# Design review: an antibody Fv against a peptidyl-prolyl cis-trans isomerase

The target was a peptidyl-prolyl cis-trans isomerase, an enzyme that speeds rotation about the peptide bond preceding proline.

Target sequence, possibly a single domain: MRVHYTGTTDDGVTFDSSREREPLEFTMGQGQLIPGFEKAVEGMTVGDSTTVRIPAEEAYGEVRDEMVVDVERGKFPEDITPEVGLQLQIQQPNGQPMPVVVKAVNDTHVTLDANHPLAGQALNFDIELVEIK

Starting Fv: VH: QVQLQQSGPELVKPGASVKMSCKASGYSITVGITGWVKQRTGQGLEWIGEIFLAFDWIYYNEKFKDKATLTADKSSNTAYMQLSSLTSEDSAVYFCARGRTVMIPVFEYWGQGTTVTVSS VL: DIELTQSPASLSASVGETVTITCRASGNIDNDLAWYQQKQGKSPQLLVYKASILADGVPSRFSGSGSGTQYSLKINSLQPEDFGSYYCQHREDDYYLTFGGGTKLEIK

Co-folded model of the target and the binder:
């Protein structure tokens, strides 16, 4: 199948689109795309367009609470001023850095979130089926 | 047509910094992923990192987190990479690349590369 | 972390032959594997993704296969334009992208 699509979050951020390039080509039933997207394309015919809202559990999943941690303010490096929205990479015990975003700051703790930016987000797709095969 | 046009070659001295550009056309740099890849002469590909500009989210390979700085400018549709504290190990061709989709984040479109030569 | 080991590191073959290049992952990667071709002096080009799906415009003489930890790129009826290097690639946990060490294919 070949489709044109535009993906937006509920708050209107466009995170991906094929509209300015060649249609996305994929094969149904091989798990190439997120399940909600493939499900929305099932039953479409060439020339069909649909707008679908795919809930987070059918997209990138819910926010995983174990990926959200509080760090004591005193353990935070003195040369970094934590602010909500600040992106950092932290050292994991296995040696690979993990990207995190500062979600909250208070007098005692900084809350860091290592979830994928699309985790917990419902995704809105405008999909146009351009070609089969 | 999607194109990534990279800045020209750089001849630089050890200890200096260099900033290279990757101008996108045929799409907005705010959609999808822009990645950066290093290739030393006669060697393989190394992933440096990538930017998901819609969310201002940047990933770095640990090897490059203190070497490379990724930025982008939405108004000029251009991604940038700065390399700092250059050594001979940094002499390479550097590619920018665009992901196919966030659902399949493989690099479908590539810039022509920027050659950096670090010489004393 | 997942490591990718390509073999062979280099090979020579004649036009019209069939060649197979392999990529071994240090752990199960569930077909999350891509193949890239790089002709000498050029940028890499995507050939295959999700282990077996050809990218747009890639000739049908290329095919990817494999599962679990073992993956292959096969080139049927080798053409002169197939000269170059081939790289496998995996993305771990939506974060880190790893390339294999590469396979250099020389046409006799």
């Amino acid at each position: 199948m070949r489709v044109h699509y535009t993906g937006t979050t509920d708050d209107g951020v466009t995170f991906d689109s094929s509209r300015e390039r060649e249609p996305l080509e994929f094969t149904m039933g091989q798990g190439q795309l997120i399940p909600g997207f493939e499900k929305a394309v099932e039953g479409m015919t060439v020339g069909d367009s649909t707008t679908v809202r795919i809930p987070a559990e059918e997209a990138y999943g819910e926010v995983r609470d174990e990926m959200v941690v509080d760090v004591e303010r005193g353990k935070f490096p003195e040369d970094i001023t934590p602010e909500v929205g600040l992106q950092l990479q932290i050292q994991q015990p296995n040696g690979q850095p993990m990207p995190v975003v500062v979600k909250a700051v208070n007098d005692t703790h900084v809350t860091l979130d290592a979830n994928h930016p699309l985790a917990g987000q419902a995704l809105n797709f405008d999909i146009e089926l351009v070609e089969i095969k | 047509q999607v194109q990534l046009q990279q800045s020209g070659p750089e001849l630089v001295k050890p200890g200096a910094s260099v900033k290279m550009s990757c101008k996108a056309s045929g799409y907005s740099i705010t959609v999808g992923i822009t990645g950066w890849v290093k290739q030393r002469t006669g060697q393989g590909l190394e992933w440096i990192g990538e930017i998901f500009l819609a969310f201002d989210w940047i990933y770095y390979n640990e090897k490059f987190k203190d070497k490379a700085t990724l930025t982008a400018d939405k108004s000029s549709n251009t991604a940038y990479m700065q390399l700092s504290s250059l050594t001979s190990e940094d002499s390479a061709v550097y590619f920018c690349a665009r992901g196919r989709t966030v659902m399949i984040p493989v690099f479908e479109y590539w810039g022509q590369g920027t050659t950096v030569t670090v010489s004393s | 972390d997942i490591e990718l080991t390509q073999s062979p590191a280099s090979l020579s073959a004649s036009v019209g032959e069939t060649v197979t290049i392999t990529c071994r992952a240090s752990g199960n990667i569930d077909n999350d594997l891509a193949w890239y071709q790089q002709k000498q002096g050029k940028s890499p080009q995507l050939l295959v993704y999700k282990a077996s799906i050809l990218a747009d415009g890639v000739p049908s003489r290329f095919s990817g296969s494999g599962s679990g930890t073992q993956y292959s790129l096969k080139i049927n009826s080798l053409q002169p334009e197939d000269f170059g290097s081939y790289y496998c690639q995996h993305r771990e946990d939506d974060y880190y992208l790893t390339f294999g060490g590469g396979t250099k294919l020389e046409i006799k």

The site included hydrophobic residues such as F15, L24, L33 and L118, the charged D16 and R21, and strands carrying Q87, Q89 and P99. Target residues appear without a prefix, while H: and L: mark the binder's heavy and light chains, each numbered sequentially. All structures and changes in binding were computed, not measured.

## 1. H:T101->M

H:T101, in CDR-H3, rested against L24. Engineered into the starting Fv, H:T101->M tightened predicted binding, and the variant became the parent, the design on which further replacements were made. Methionine lay against F15, D16, Y60 and L118, and its backbone hydrogen-bonded to D16 and Y60. Neighbouring H:R100 exchanged its hydrogen bonds to R21 and E25 for one to Y5. The longer, flexible side chain probably helped reseat the loop against a hydrophobic patch.

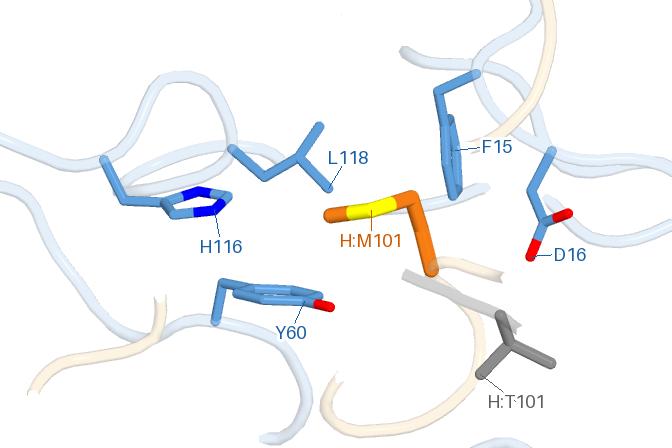
H:T101->M near F15, D16, Y60 and L118, with the old binder overlaid on the new pose, the old side chain gray, the new one orange and target residues blue. Only one of the repeated predictions is pictured each time, with dashes for its possible hydrogen bonds; the description keeps to bonds found in a majority of the models.

## 2. H:D56->N/L:D94->Y

The backbone of H:D56, in CDR-H2, hydrogen-bonded to Q87, while L:D94, in CDR-L3, touched Y60 and H116. Here is what the pair did: it raised predicted affinity, and both replacements were kept. Those contacts persisted, and H:F52 gained one with H116. Tyrosine may have suited the neighbouring rings better than aspartate, but neither replacement was tested alone.

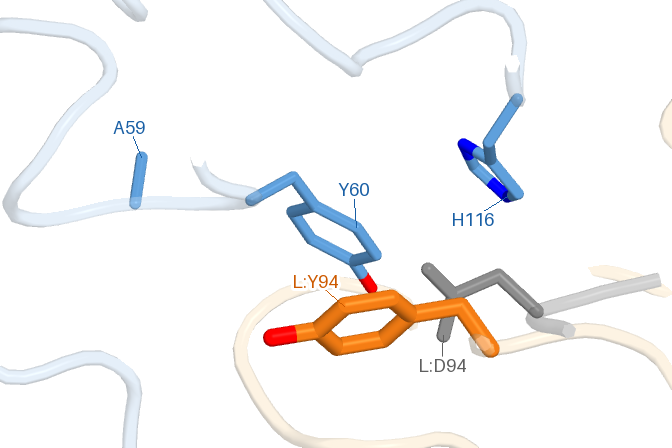
L:D94->Y beside A59, Y60 and H116.

## 3. H:F52->W

H:F52, in CDR-H2, sat among F15, H116, P117 and L118. The prediction was that tryptophan greatly weakened binding, so the parent stood. No reliable pose emerged; the larger ring was perhaps too bulky for this space.

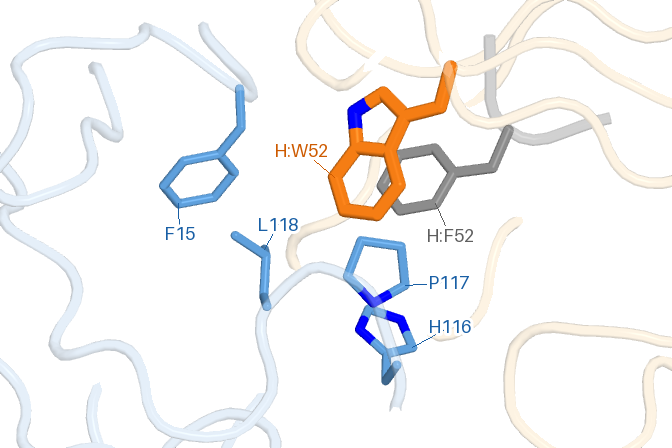
H:F52->W with F15, H116, P117 and L118.

## 4. H:M101->R/L:Y94->I

H:M101 contacted F15, D16, Y60 and L118, and L:Y94 lay against Y60 and H116. Built into the parent, these replacements sharply loosened modelled binding and were dropped. The Fv could not be placed with confidence. Burying a charge beside F15 and L118 was a plausible cost, though losing the tyrosine may also have mattered.

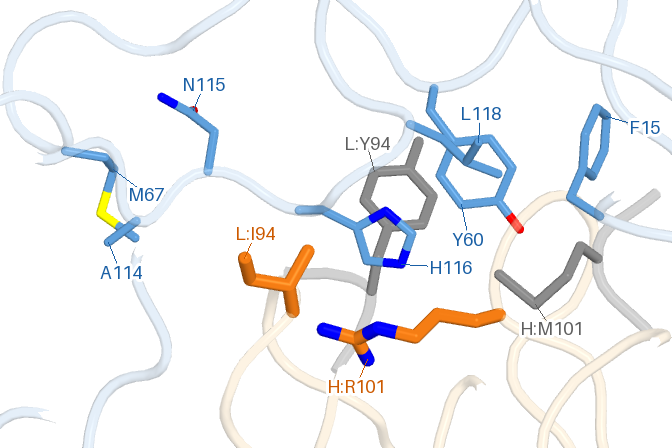
H:M101->R/L:Y94->I overlaid on the parent's pose, near F15, Y60, H116 and L118.

## 5. H:M101->Y

This step changed only the methionine lying between F15, Y60 and L118. Its effect on the binder was a steep fall in predicted affinity, and methionine stayed. The pose was again uncertain. A rigid ring probably could not fit where a flexible chain had.

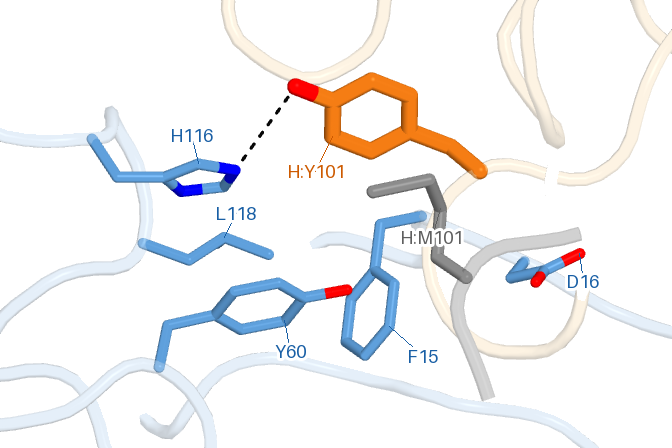
H:M101->Y with F15, D16, Y60 and L118.

## 6. H:F55->Y/H:R100->E/L:Y94->D

H:F55, in CDR-H2, touched T9, V13, P117 and L118. H:R100 hydrogen-bonded to Y5 and leaned on L24, close to the like-charged R21, while L:Y94 met Y60 and H116. The combination was expected to bind far more weakly and was discarded.

H:Y55 hydrogen-bonded to T9 and Q121, and H:E100 formed a salt bridge with R21. However, the bonds to Y5 and from H:N56 to Q87 disappeared, as did packing against H116 from H:F52 and position L:94. Such losses apparently outweighed the polar gains.

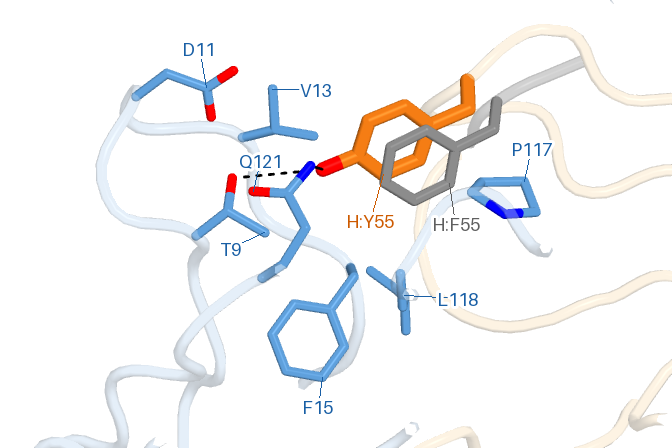
H:F55->Y among T9, V13, P117, L118 and Q121.

## 7. H:R100->E

Here the arginine contacting Y5 and L24 was replaced alone. Introduced into the parent, glutamate loosened predicted binding and was not kept. It paired with R21, and H:R98 paired with D16, but the Y5 and L24 contacts were gone. Arginine's reach and hydrogen bonding seemed to be worth more than matching the charge of R21.

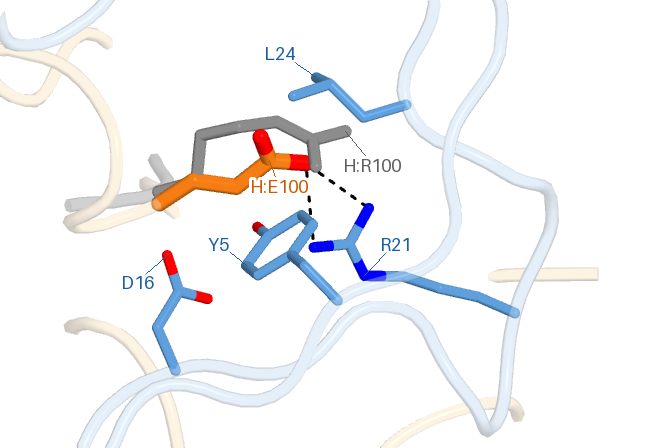
H:R100->E with Y5, D16, R21 and L24.

## 8. H:Y27->H/H:R100->K

H:Y27, in CDR-H1, only grazed E20 and R21, while H:R100 held Y5 and L24. What this pair did was lower computed affinity, leaving the parent in place. Histidine remained peripheral, and lysine lay against R21 and L24 without bonding to Y5. Positive charge alone appeared insufficient, although histidine could have shared the blame.

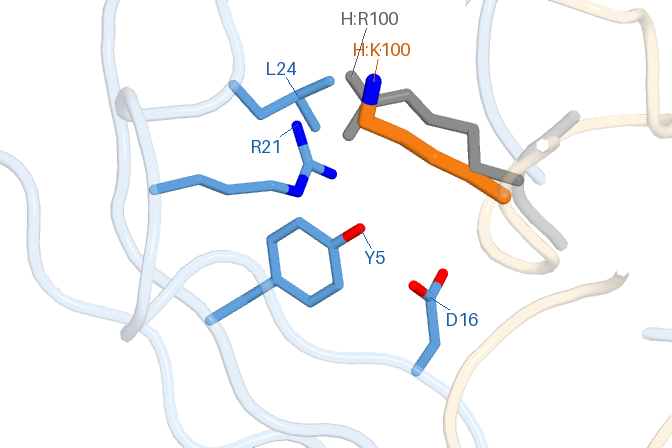
H:R100->K with Y5, D16, R21 and L24.

## 9. H:M101->T/H:V102->P/L:Y94->D

H:V102 nestled against Y5, F37 and F125, with backbone hydrogen bonds to D16 and I34. The other replacements restored starting residues at positions that touched Y60. The forecast was much weaker binding, and the set was rejected. No dependable pose was found. Proline lacks a backbone NH and may have disrupted the loop's hydrogen bonding, but the reversions probably cost something too.

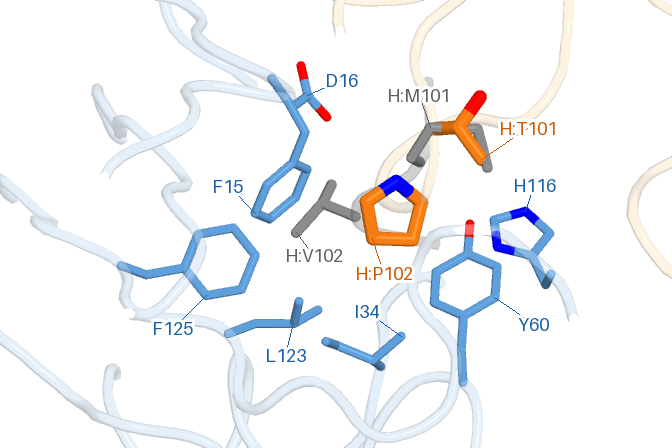
H:M101->T/H:V102->P near F15, D16, I34, Y60 and F125.

## 10. L:Y95->D

L:Y95, in CDR-L3, rested on H116. Engineered into the parent, aspartate tightened modelled binding and was carried forward. It made no persistent target contact. The backbone bond to Q87 shifted from H:N56 to H:F55, while H:F55 lost T9 and H:M101 lost L118. These contacts did not explain the gain.

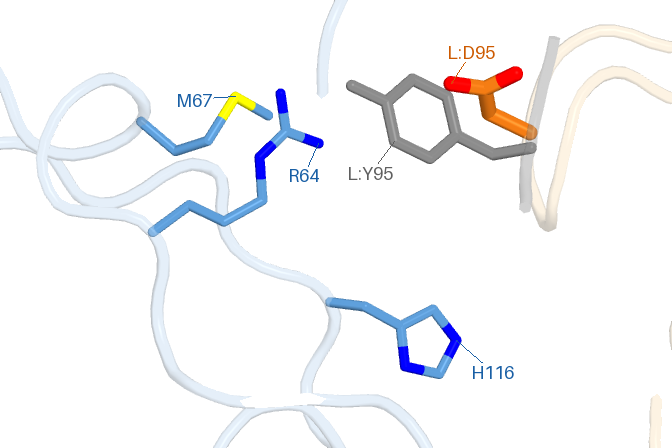
L:Y95->D with R64, M67 and H116.

## 11. H:R100->D/L:I53->Y

H:R100 now bonded to the E22 backbone as well as contacting Y5 and L24. L:I53, in CDR-L2, touched Q30 and Q32. Together the replacements lowered predicted affinity severely, and neither was retained. Tyrosine added a contact with T27. Aspartate paired with R21 but gave up Y5, E22 and L24 and sat near D16, so lost contacts and repulsion were plausible causes.

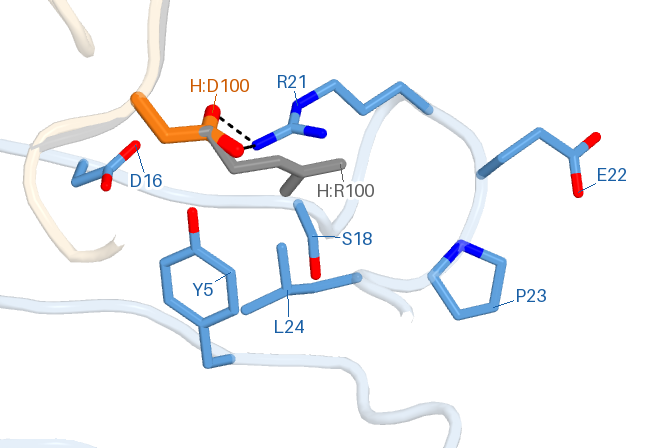
H:R100->D among Y5, D16, R21, E22 and L24.

## 12. H:V31->T/H:R100->D/L:I53->Y

This step repeated the previous pair and also replaced H:V31, which lay against F15 and D16 from CDR-H1. The expectation was weaker binding than the parent's, so the parent remained. Threonine kept valine's contacts, aspartate again sat near D16 and R21, and tyrosine touched only Q30. The loss was milder than in step 11, suggesting that threonine helped in this background.

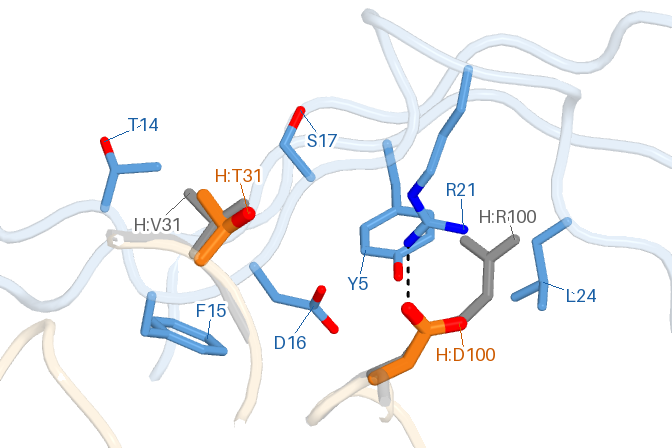
H:V31->T/H:R100->D with Y5, F15, D16 and R21.

## 13. H:Y27->F/H:M103->L

In this parent H:Y27 leaned on R21, and H:M103, in CDR-H3, on L33. Once built in, these conservative replacements greatly loosened predicted binding and were set aside. Leucine still met L33, phenylalanine merely brushed E20, and H:Y109 took up contact with R21. Such small shifts did not account for so large a loss.

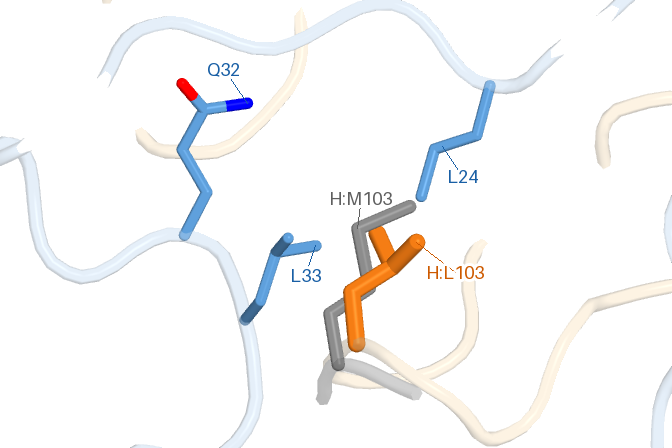
H:M103->L beside L24, Q32 and L33.

## 14. H:I29->V/H:V31->T/H:T34->S

Of these CDR-H1 residues, only H:V31 consistently touched the target, at F15 and D16. Here is what the trio did: it raised computed affinity and gave a new parent. H:T31 kept those contacts, H:V29 and H:S34 made no lasting ones, and H:M101 regained L118. The smaller side chains may have let the loops settle, and threonine may have suited polar D16, but their contributions were not separated.

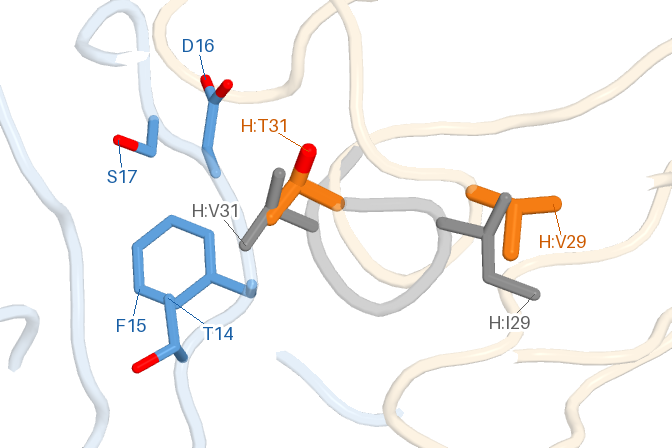
H:I29->V/H:V31->T near T14, F15, D16 and S17.

## 15. H:F52->S

H:F52 lay against F15, H116 and L118. Serine was predicted to weaken binding substantially and was not adopted. It held no stable contact, and H:F55 lost V13, P117 and its bond to Q87, though it regained T9. Together with step 3, this suggested a space sized for phenylalanine.

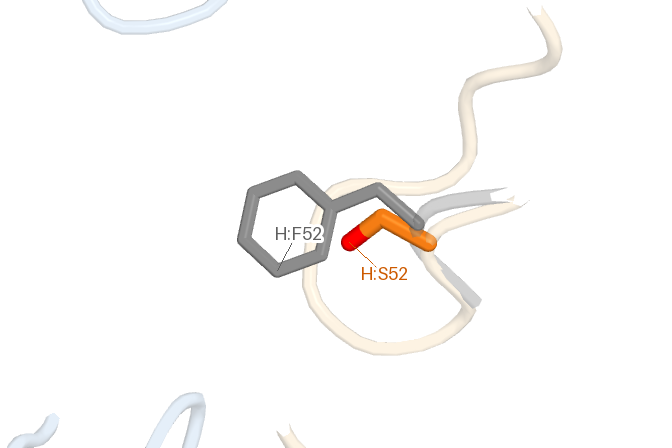
H:F52->S with the old binder overlaid on the new pose and no target residue close enough to draw.

## What the predictions favored

The best design came from step 14 and was predicted to bind far better than the start. It carried H:I29->V/H:V31->T/H:T34->S/H:D56->N/H:T101->M/L:D94->Y/L:Y95->D.

Final Fv: VH: QVQLQQSGPELVKPGASVKMSCKASGYSVTTGISGWVKQRTGQGLEWIGEIFLAFNWIYYNEKFKDKATLTADKSSNTAYMQLSSLTSEDSAVYFCARGRMVMIPVFEYWGQGTTVTVSS VL: DIELTQSPASLSASVGETVTITCRASGNIDNDLAWYQQKQGKSPQLLVYKASILADGVPSRFSGSGSGTQYSLKINSLQPEDFGSYYCQHREDYDYLTFGGGTKLEIK

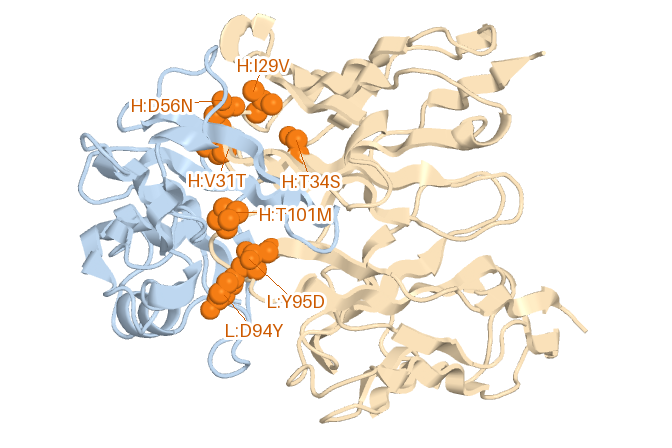
The final complex, with the target pale blue, the binder pale orange and side chains that differ from the start as orange spheres.

The predictions favored an interface centred on CDR-H3: arginine at H:100 reaching Y5 and L24, flexible, hydrophobic methionine at H:101, and valine at H:102, with backbone bonds from the loop to D16, I34 and Y60. CDR-H2 supplied aromatic packing, with H:F52 against F15, H116 and L118, and H:F55 and H:W57 against P117. Aspartate was preferred to tyrosine at L:95, while H:T31 and L:Y94 were supported only in combinations.

The predictions disfavored a much larger or smaller residue at H:52, tyrosine at H:101, and the combinations containing H:R101, H:P102 or H:F27 with H:L103. They also argued against an acidic residue at H:100: every such variant gained a salt bridge to R21, yet lost the bond to Y5 and was expected to bind more weakly.